# Nanobody designs against a DUF2621 family protein

The target was a DUF2621 family protein from an Omnitrophica bacterium.

Target sequence: MDVKWDQKTKEHFDQIITNLPQFHRSIAEQLVKESAESLARERNSQSVQENDLVIAFFNEVPPAFKDMMKRLFNQQGIDYTKYVKE

Starting nanobody, numbered sequentially along the chain: QVQLQESGGGLVQAGGSLRLTCALSERDLSGYALGWFRQPPGKEREFVASLKVSTGSTHYTDSVKGRFTISRDNAENTLYLQMNSLKTEDTAVYYCAAAFIRLPSDGEPAEYWGQGTQVTVSS

The predicted pose of the binder on its target:
């Protein structure tokens, strides 16, 4: 059961993970992708959207990366506060 | 702060097997993921396999699933990559790595890398 990705959301995902150190990038790619797709399925969506991506990152990325994630979302023009509380 | 030293690389014929070994300087790695990466000739370094120390869970890139096995020996403080059914496409410099993934502590996420060991698979 493959869930497609919204193109803009996929571009944001790809751009964000390139800012992580290489091993952390591999970990984030595996965990965040799986989580975002699961969230989309739980909402009965055929595609991963911005809300799924933001929630998945904050759920899966270690707390030490939290400030970096906020900066990266802002750089992409994503208002992450719409989806997660601080 | 984590030192990693790979060994076990060499020449092997396609279809053969090889086991890579990574000696780790630090014994308490409970907050880490450990892994193997490889850099094929003329290509960027790519993920091969990882092991999360706290849970023992493993992940593999699709091209090596069923052929490669990552494992850890706590008594020897070593990480292994057992490579079976080797293909010419597996030719690369293989790197052992450690990534710190559990913090509440303040500080930049840390990664540590070995120097690499050459694996050459001939047809």
């Amino acid at each position: 059961m493959d869930v497609k990705w919204d193109q803009k959301t996929k571009e944001h995902f790809d751009q964000i993970i390139t800012n992580l150190p290489q091993f952390h990038r591999s970990i984030a790619e595996q965990l965040v992708k799986e989580s975002a797709e699961s969230l989309a399925r739980e909402r009965n969506s055929q595609s991963v959207q911005e809300n799924d991506l933001v929630i998945a990152f904050f759920n899966e990325v270690p707390p030490a990366f939290k400030d970096m994630m906020k900066r990266l979302f802002n750089q992409q023009g994503i208002d992450y506060t719409k989806y997660v509380k601080e | 702060q984590v030192q990693l030293q790979e060994s076990g690389g060499g020449l092997v014929q396609a279809g053969g097997s090889l086991r890579l070994t990574c000696a780790l300087s630090e014994r308490d790695l409970s907050g880490y993921a450990l892994g193997w990466f490889r850099q094929p000739p003329g290509k960027e370094r790519e993920f091969v396999a990882s092991l999360k120390v706290s849970t023992g869970s493993t992940h593999y890139t699709d091209s090596v699933k069923g052929r490669f096995t990552i494992s850890r020996d706590n008594a020897e403080n070593t990480l292994y990559l057992q490579m079976n059914s080797l293909k010419t496409e597996d030719t690369a410099v293989y790197y052992c790595a450690a990534a710190f993934i559990r913090l509440p502590s303040d500080g930049e996420p840390a990664e540590y890398w070995g120097q690499g060991t050459q694996v050459t698979v001939s047809s």

All structures and changes in binding described here were predicted by computation, and none was measured.

## 1. Arg102→Gly

The Arg102→Gly mutant was predicted to bind better than the starting design. Arg102, in CDR3, had made no steady contact, whereas glycine grazed target Pro63 and Ala64. Nearby, the binder's Ile101 gained contact with target Pro62, and its Leu103 and Pro104 with target Pro63, although its Pro109 left target His24. Glycine's flexibility may have let the loop settle against this proline-rich patch. The mutant became the current lead.

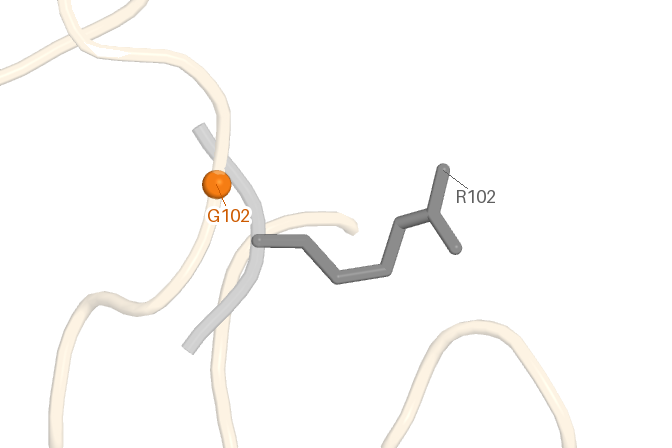
Arg102→Gly, with the old side chain in gray and the new in orange; target residues, blue in these close-ups, are too distant to be drawn here. Here and below, any dashes link polar atoms that lie close in one sampled model; the text goes by what most predictions agree on, which may be fewer bonds.

## 2. Ala97→Val + Ile101→Phe

The predicted result for Ala97→Val + Ile101→Phe was a large setback. In the current lead, these CDR3 residues lay against target Phe23 and Pro62, respectively, but the mutant could not be placed reliably on the target. Both changes added bulk, so crowding was plausible at either site.

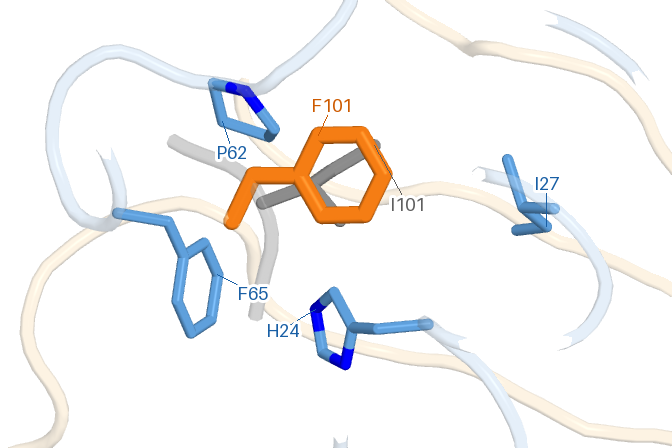
Ile101→Phe beside target His24, Ile27, Pro62 and Phe65.

## 3. Lys52→Arg + Ala110→Leu

Relative to the current lead, Lys52→Arg + Ala110→Leu was predicted to favor complex formation. In CDR2, Lys52 had lacked a steady partner, and arginine just reached target Leu31. In CDR3, Ala110 had only brushed target His24, while leucine packed against target Ala64 and Phe65, taking over from the binder's Pro109. Leucine suits such a nonpolar surface, though neither change was tested alone. Both were carried forward.

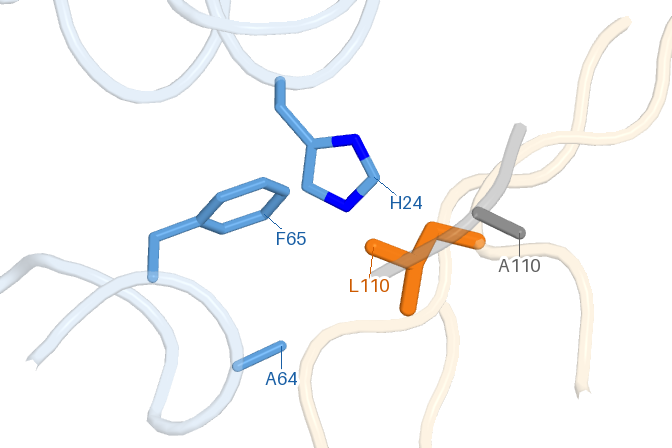
Ala110→Leu with target His24, Ala64 and Phe65.

## 4. Ala97→Glu

For Ala97→Glu, modelled binding was far worse. Alanine's methyl group had rested on target Phe23, and with glutamate no convincing complex emerged. A longer, charged side chain probably could neither fit nor stay hydrated beside that aromatic ring.

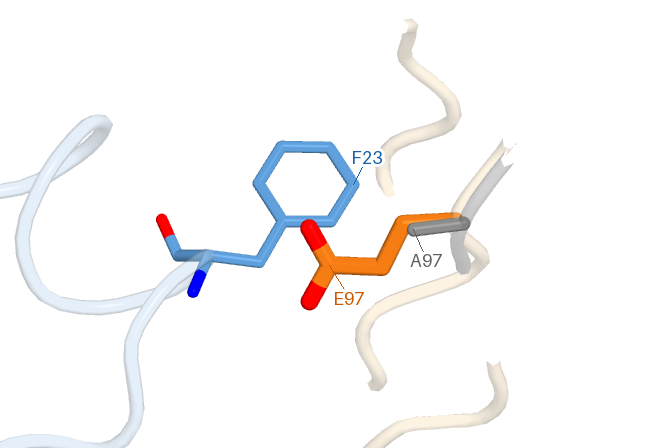
Ala97→Glu laid onto the current lead's pose, next to target Phe23.

## 5. Ser50→Asp + Phe100→Tyr + Glu111→Ile

Ser50→Asp + Phe100→Tyr + Glu111→Ile was a major setback in the prediction, leaving the binding mode uncertain. Ser50 in CDR2 had touched target Phe23, and Phe100 in CDR3 had made a backbone hydrogen bond to target His24. Glu111, also in CDR3, had packed against target Pro21, Phe23 and His24, hydrogen bonding to the backbone of the last two and to the histidine itself.

Tyrosine could in principle keep a backbone bond, but isoleucine cannot replace a carboxylate's hydrogen bonds, and aspartate brought charge toward Phe23. Their separate effects were unresolved.

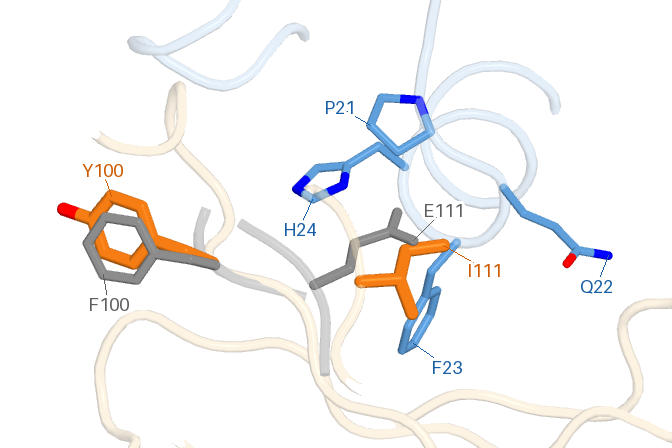
Glu111→Ile and Phe100→Tyr laid onto the current lead's pose, with target Pro21, Gln22, Phe23 and His24.

## 6. Ala99→Leu + Gly102→Glu

Ala99→Leu + Gly102→Glu was expected to strongly disfavor complex formation. Ala99 in CDR3 had sat against target Phe23 and His24, and Gly102 had skimmed target Pro63 and Ala64. The mutant had no dependable pose. Leucine may have overfilled the first site, or glutamate may have cost the loop useful flexibility.

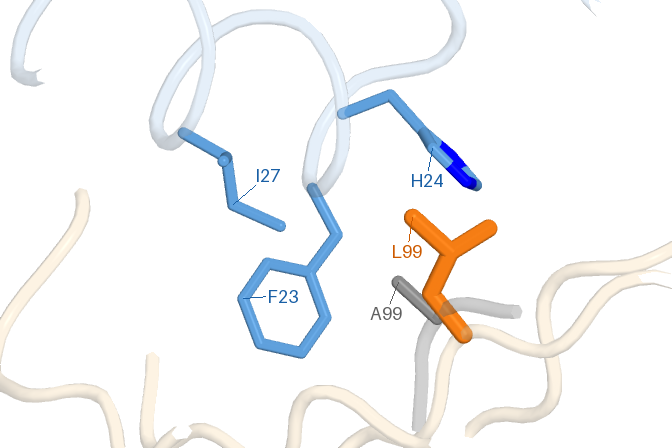
Ala99→Leu laid onto the current lead's pose, near target Phe23, His24 and Ile27.

## 7. Ser50→Glu

The Ser50→Glu mutant was predicted to bind much more weakly than the current lead. Glutamate still packed against target Phe23, as serine had, so the contacts alone did not explain the loss. One likely cost was forcing a larger, charged group against a hydrophobic surface.

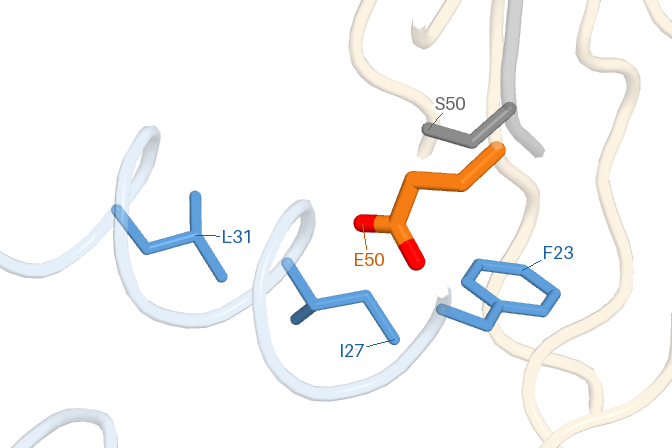
Ser50→Glu with target Phe23, Ile27 and Leu31.

## 8. Ser50→Val + Ile101→Pro + Leu103→Val

The computed outcome for Ser50→Val + Ile101→Pro + Leu103→Val was a large step back. The three positions kept their contacts with target Phe23, Pro62 and Pro63, respectively, but the binder's Pro104 and Leu110 both lost target Ala64. Proline and the shorter valine may have reshaped CDR3, and valine at 50 may have been too bulky despite being nonpolar.

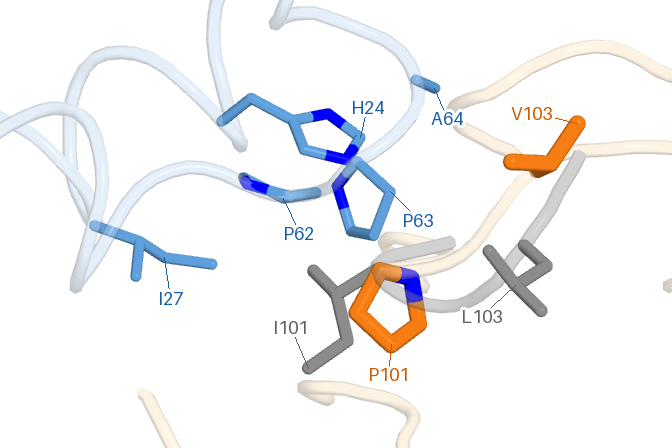
Ile101→Pro and Leu103→Val with target His24, Ile27, Pro62, Pro63 and Ala64.

## 9. Ala99→Asn + Ile101→Val

Compared with the current lead, Ala99→Asn + Ile101→Val was predicted to make complex formation far less favorable. Ala99 had contacted target Phe23 and His24, and Ile101 target Pro62, but the mutant's placement was unreliable. Asparagine, like leucine, may have been too large for position 99, while valine shortened the reach of position 101.

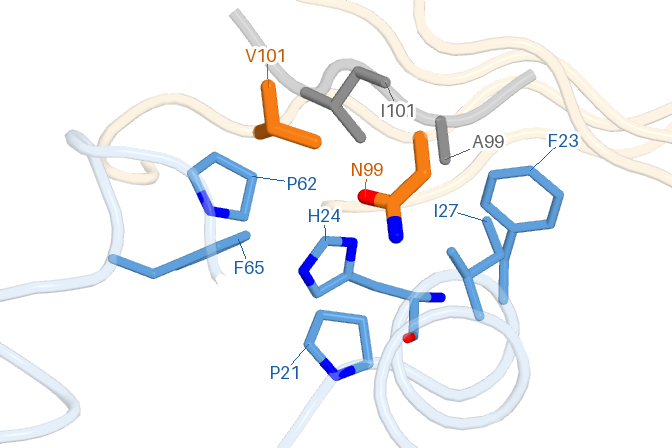
Ala99→Asn and Ile101→Val among target Phe23, His24, Ile27 and Pro62.

## 10. Gly35→Asp + Gly102→Asp

With Gly35→Asp + Gly102→Asp, predicted binding was much worse, and no trustworthy complex was found. Gly35 in CDR1 had lightly touched target Phe23, as Gly102 had target Pro63 and Ala64. Each aspartate added bulk and charge by a nonpolar surface, and either could have been responsible.

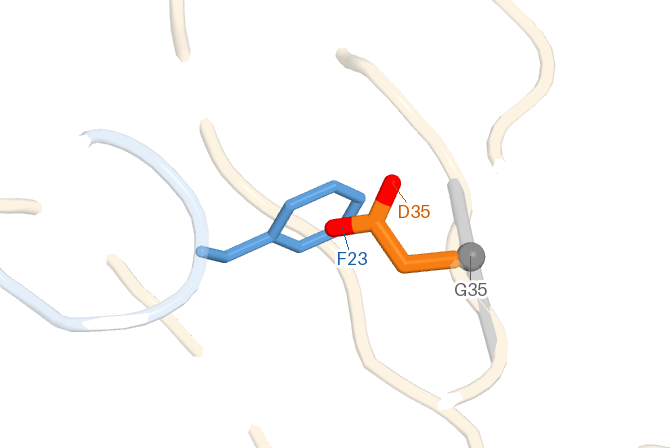
Gly35→Asp laid onto the current lead's pose, beside target Phe23.

## 11. Ala97→Tyr + Glu111→Pro

Ala97→Tyr + Glu111→Pro was modelled as a severe setback, without a well-defined pose. Tyrosine put a whole ring where a methyl group had met target Phe23. Proline removed the carboxylate that had hydrogen bonded to target Phe23 and His24. Both were plausible causes.

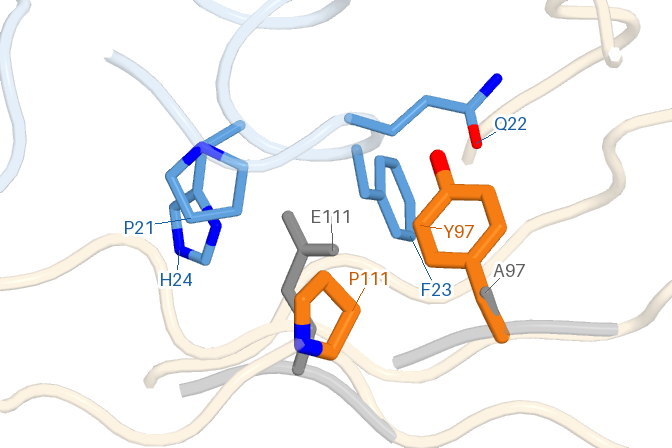
Glu111→Pro and Ala97→Tyr laid onto the current lead's pose, with target Pro21, Gln22, Phe23 and His24.

## 12. Leu34→Lys

Relative to the current lead, Leu34→Lys was predicted to disfavor complex formation. This CDR1 position made only glancing contact with target Phe23 before and after, while the binder's Leu110 lost target Ala64. The side chain here usually points into a nanobody's core, so lysine may have acted indirectly by unsettling the fold.

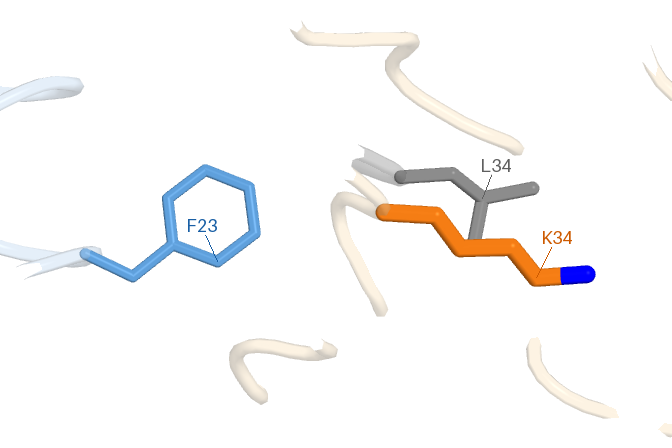
Leu34→Lys near target Phe23.

## 13. Gly31→Asn + Ile101→Leu + Ser105→Asp

The Gly31→Asn + Ile101→Leu + Ser105→Asp mutant was predicted to bind better. Binder positions 31 (CDR1) and 105 (CDR3) had no steady target contact before or after. Ile101 had packed against target Pro62, whereas leucine spread lighter contacts over target His24, Ile27, Pro62 and Pro63. The binder's Pro104 lost target Ala64.

Leucine's different branching may have suited this largely nonpolar area, but the contacts gave no clear explanation and no change was isolated. All three entered the current lead.

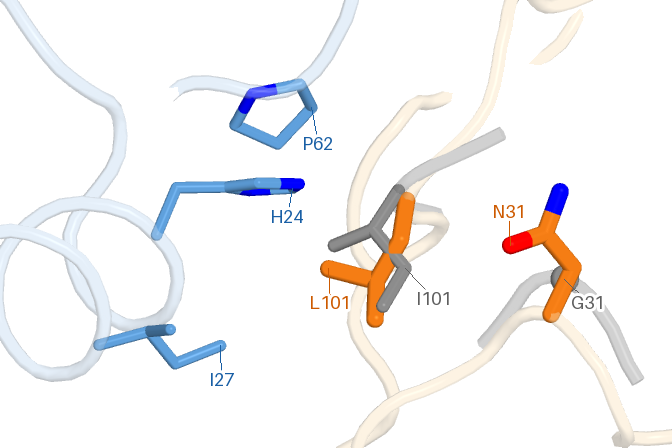
Ile101→Leu and Gly31→Asn, with target His24, Ile27 and Pro62.

## 14. Ala99→Leu

On its own, Ala99→Leu was a large predicted setback. Alanine had fitted against target Phe23 and His24, while leucine gave no credible docked structure. Since leucine is also nonpolar, size was the likely problem. This change may therefore have been enough to account for mutant 6.

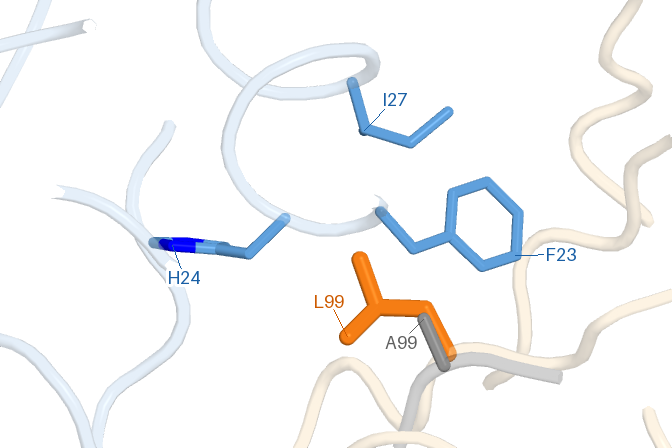
Ala99→Leu with target Phe23, His24 and Ile27.

## 15. Leu34→Ala + Gly35→Asn + Leu103→Phe

Leu34→Ala + Gly35→Asn + Leu103→Phe was computed to strongly disfavor the complex, whose geometry became uncertain. The binder's Leu34 and Gly35 had bordered target Phe23, and its Leu103 had covered target Pro63 and Ala64. Alanine may have left a cavity in the binder's core, while asparagine or phenylalanine may have crowded the interface.

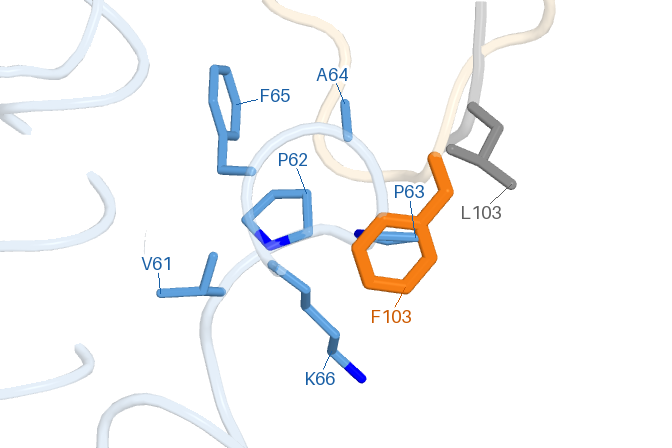
Leu103→Phe laid onto the current lead's pose, along target Val61 to Lys66.

## 16. Ala33→Tyr + Ala99→His

For Ala33→Tyr + Ala99→His, expected binding was far worse, with no reliable arrangement of the two chains. Ala33 in CDR1 and Ala99 had both lain against target Phe23, with Ala99 also meeting target His24. Aromatic rings can stack, but here they probably occupied space that Phe23 needed.

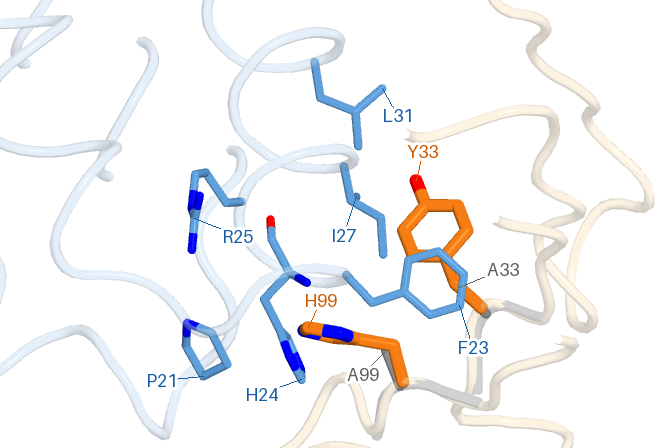
Ala99→His and Ala33→Tyr laid onto the current lead's pose, around target Phe23, His24, Ile27 and Leu31.

## 17. Gly35→Glu + Leu101→Ser

Gly35→Glu + Leu101→Ser amounted to a large predicted loss, and the mutant could not be positioned with confidence. Glutamate added bulk and charge where glycine had skirted target Phe23. Serine gave up the nonpolar side chain that had brushed target His24, Ile27, Pro62 and Pro63. Either could have contributed.

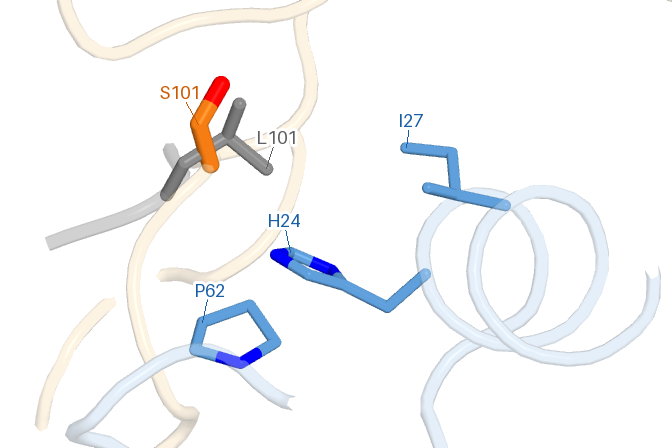
Leu101→Ser laid onto the current lead's pose, with target His24, Ile27 and Pro62.

## Final design and what the target wants

Mutant 13 was the best overall, with a confidently modelled interface and far better predicted binding than the start. It carried Gly31→Asn + Lys52→Arg + Ile101→Leu + Arg102→Gly + Ser105→Asp + Ala110→Leu.

Final sequence: QVQLQESGGGLVQAGGSLRLTCALSERDLSNYALGWFRQPPGKEREFVASLRVSTGSTHYTDSVKGRFTISRDNAENTLYLQMNSLKTEDTAVYYCAAAFLGLPDDGEPLEYWGQGTQVTVSS

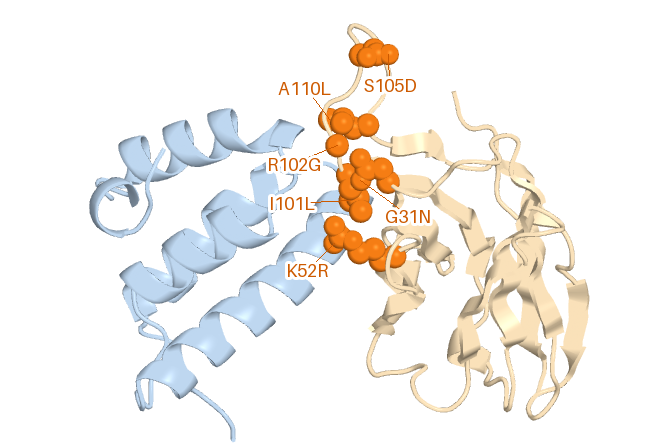
The final complex, with the target in pale blue, the binder in pale orange and side chains that differ from the start as orange spheres.

The predictions favored leaving room for target Phe23. The binder surrounded it with small residues (Ala33, Gly35, Ser50, Ala97 and Ala99) and the framework aromatics Phe37 and Trp113. Every mutant that enlarged one of the small residues fared far worse, although only positions 50, 97 and 99 were changed alone.

Polar contacts came from the binder's Arg45, hydrogen bonded to target Gln22, its Phe100 backbone, bonded to target His24, and its Glu111, bonded to target His24 and the Phe23 backbone. Both mutants lacking Glu111 did poorly, though each carried other changes. The binder's Phe47 and His59 packed against target Ser26 and Gln30, respectively, and were never varied.

Along target Pro62 to Phe65, the predictions favored a CDR3 with glycine at 102 and leucines at 101, 103 and 110, with only the glycine's benefit shown in isolation. They argued against adding bulk or charge around target Phe23, putting lysine at binder position 34, or giving up the carboxylate of Glu111.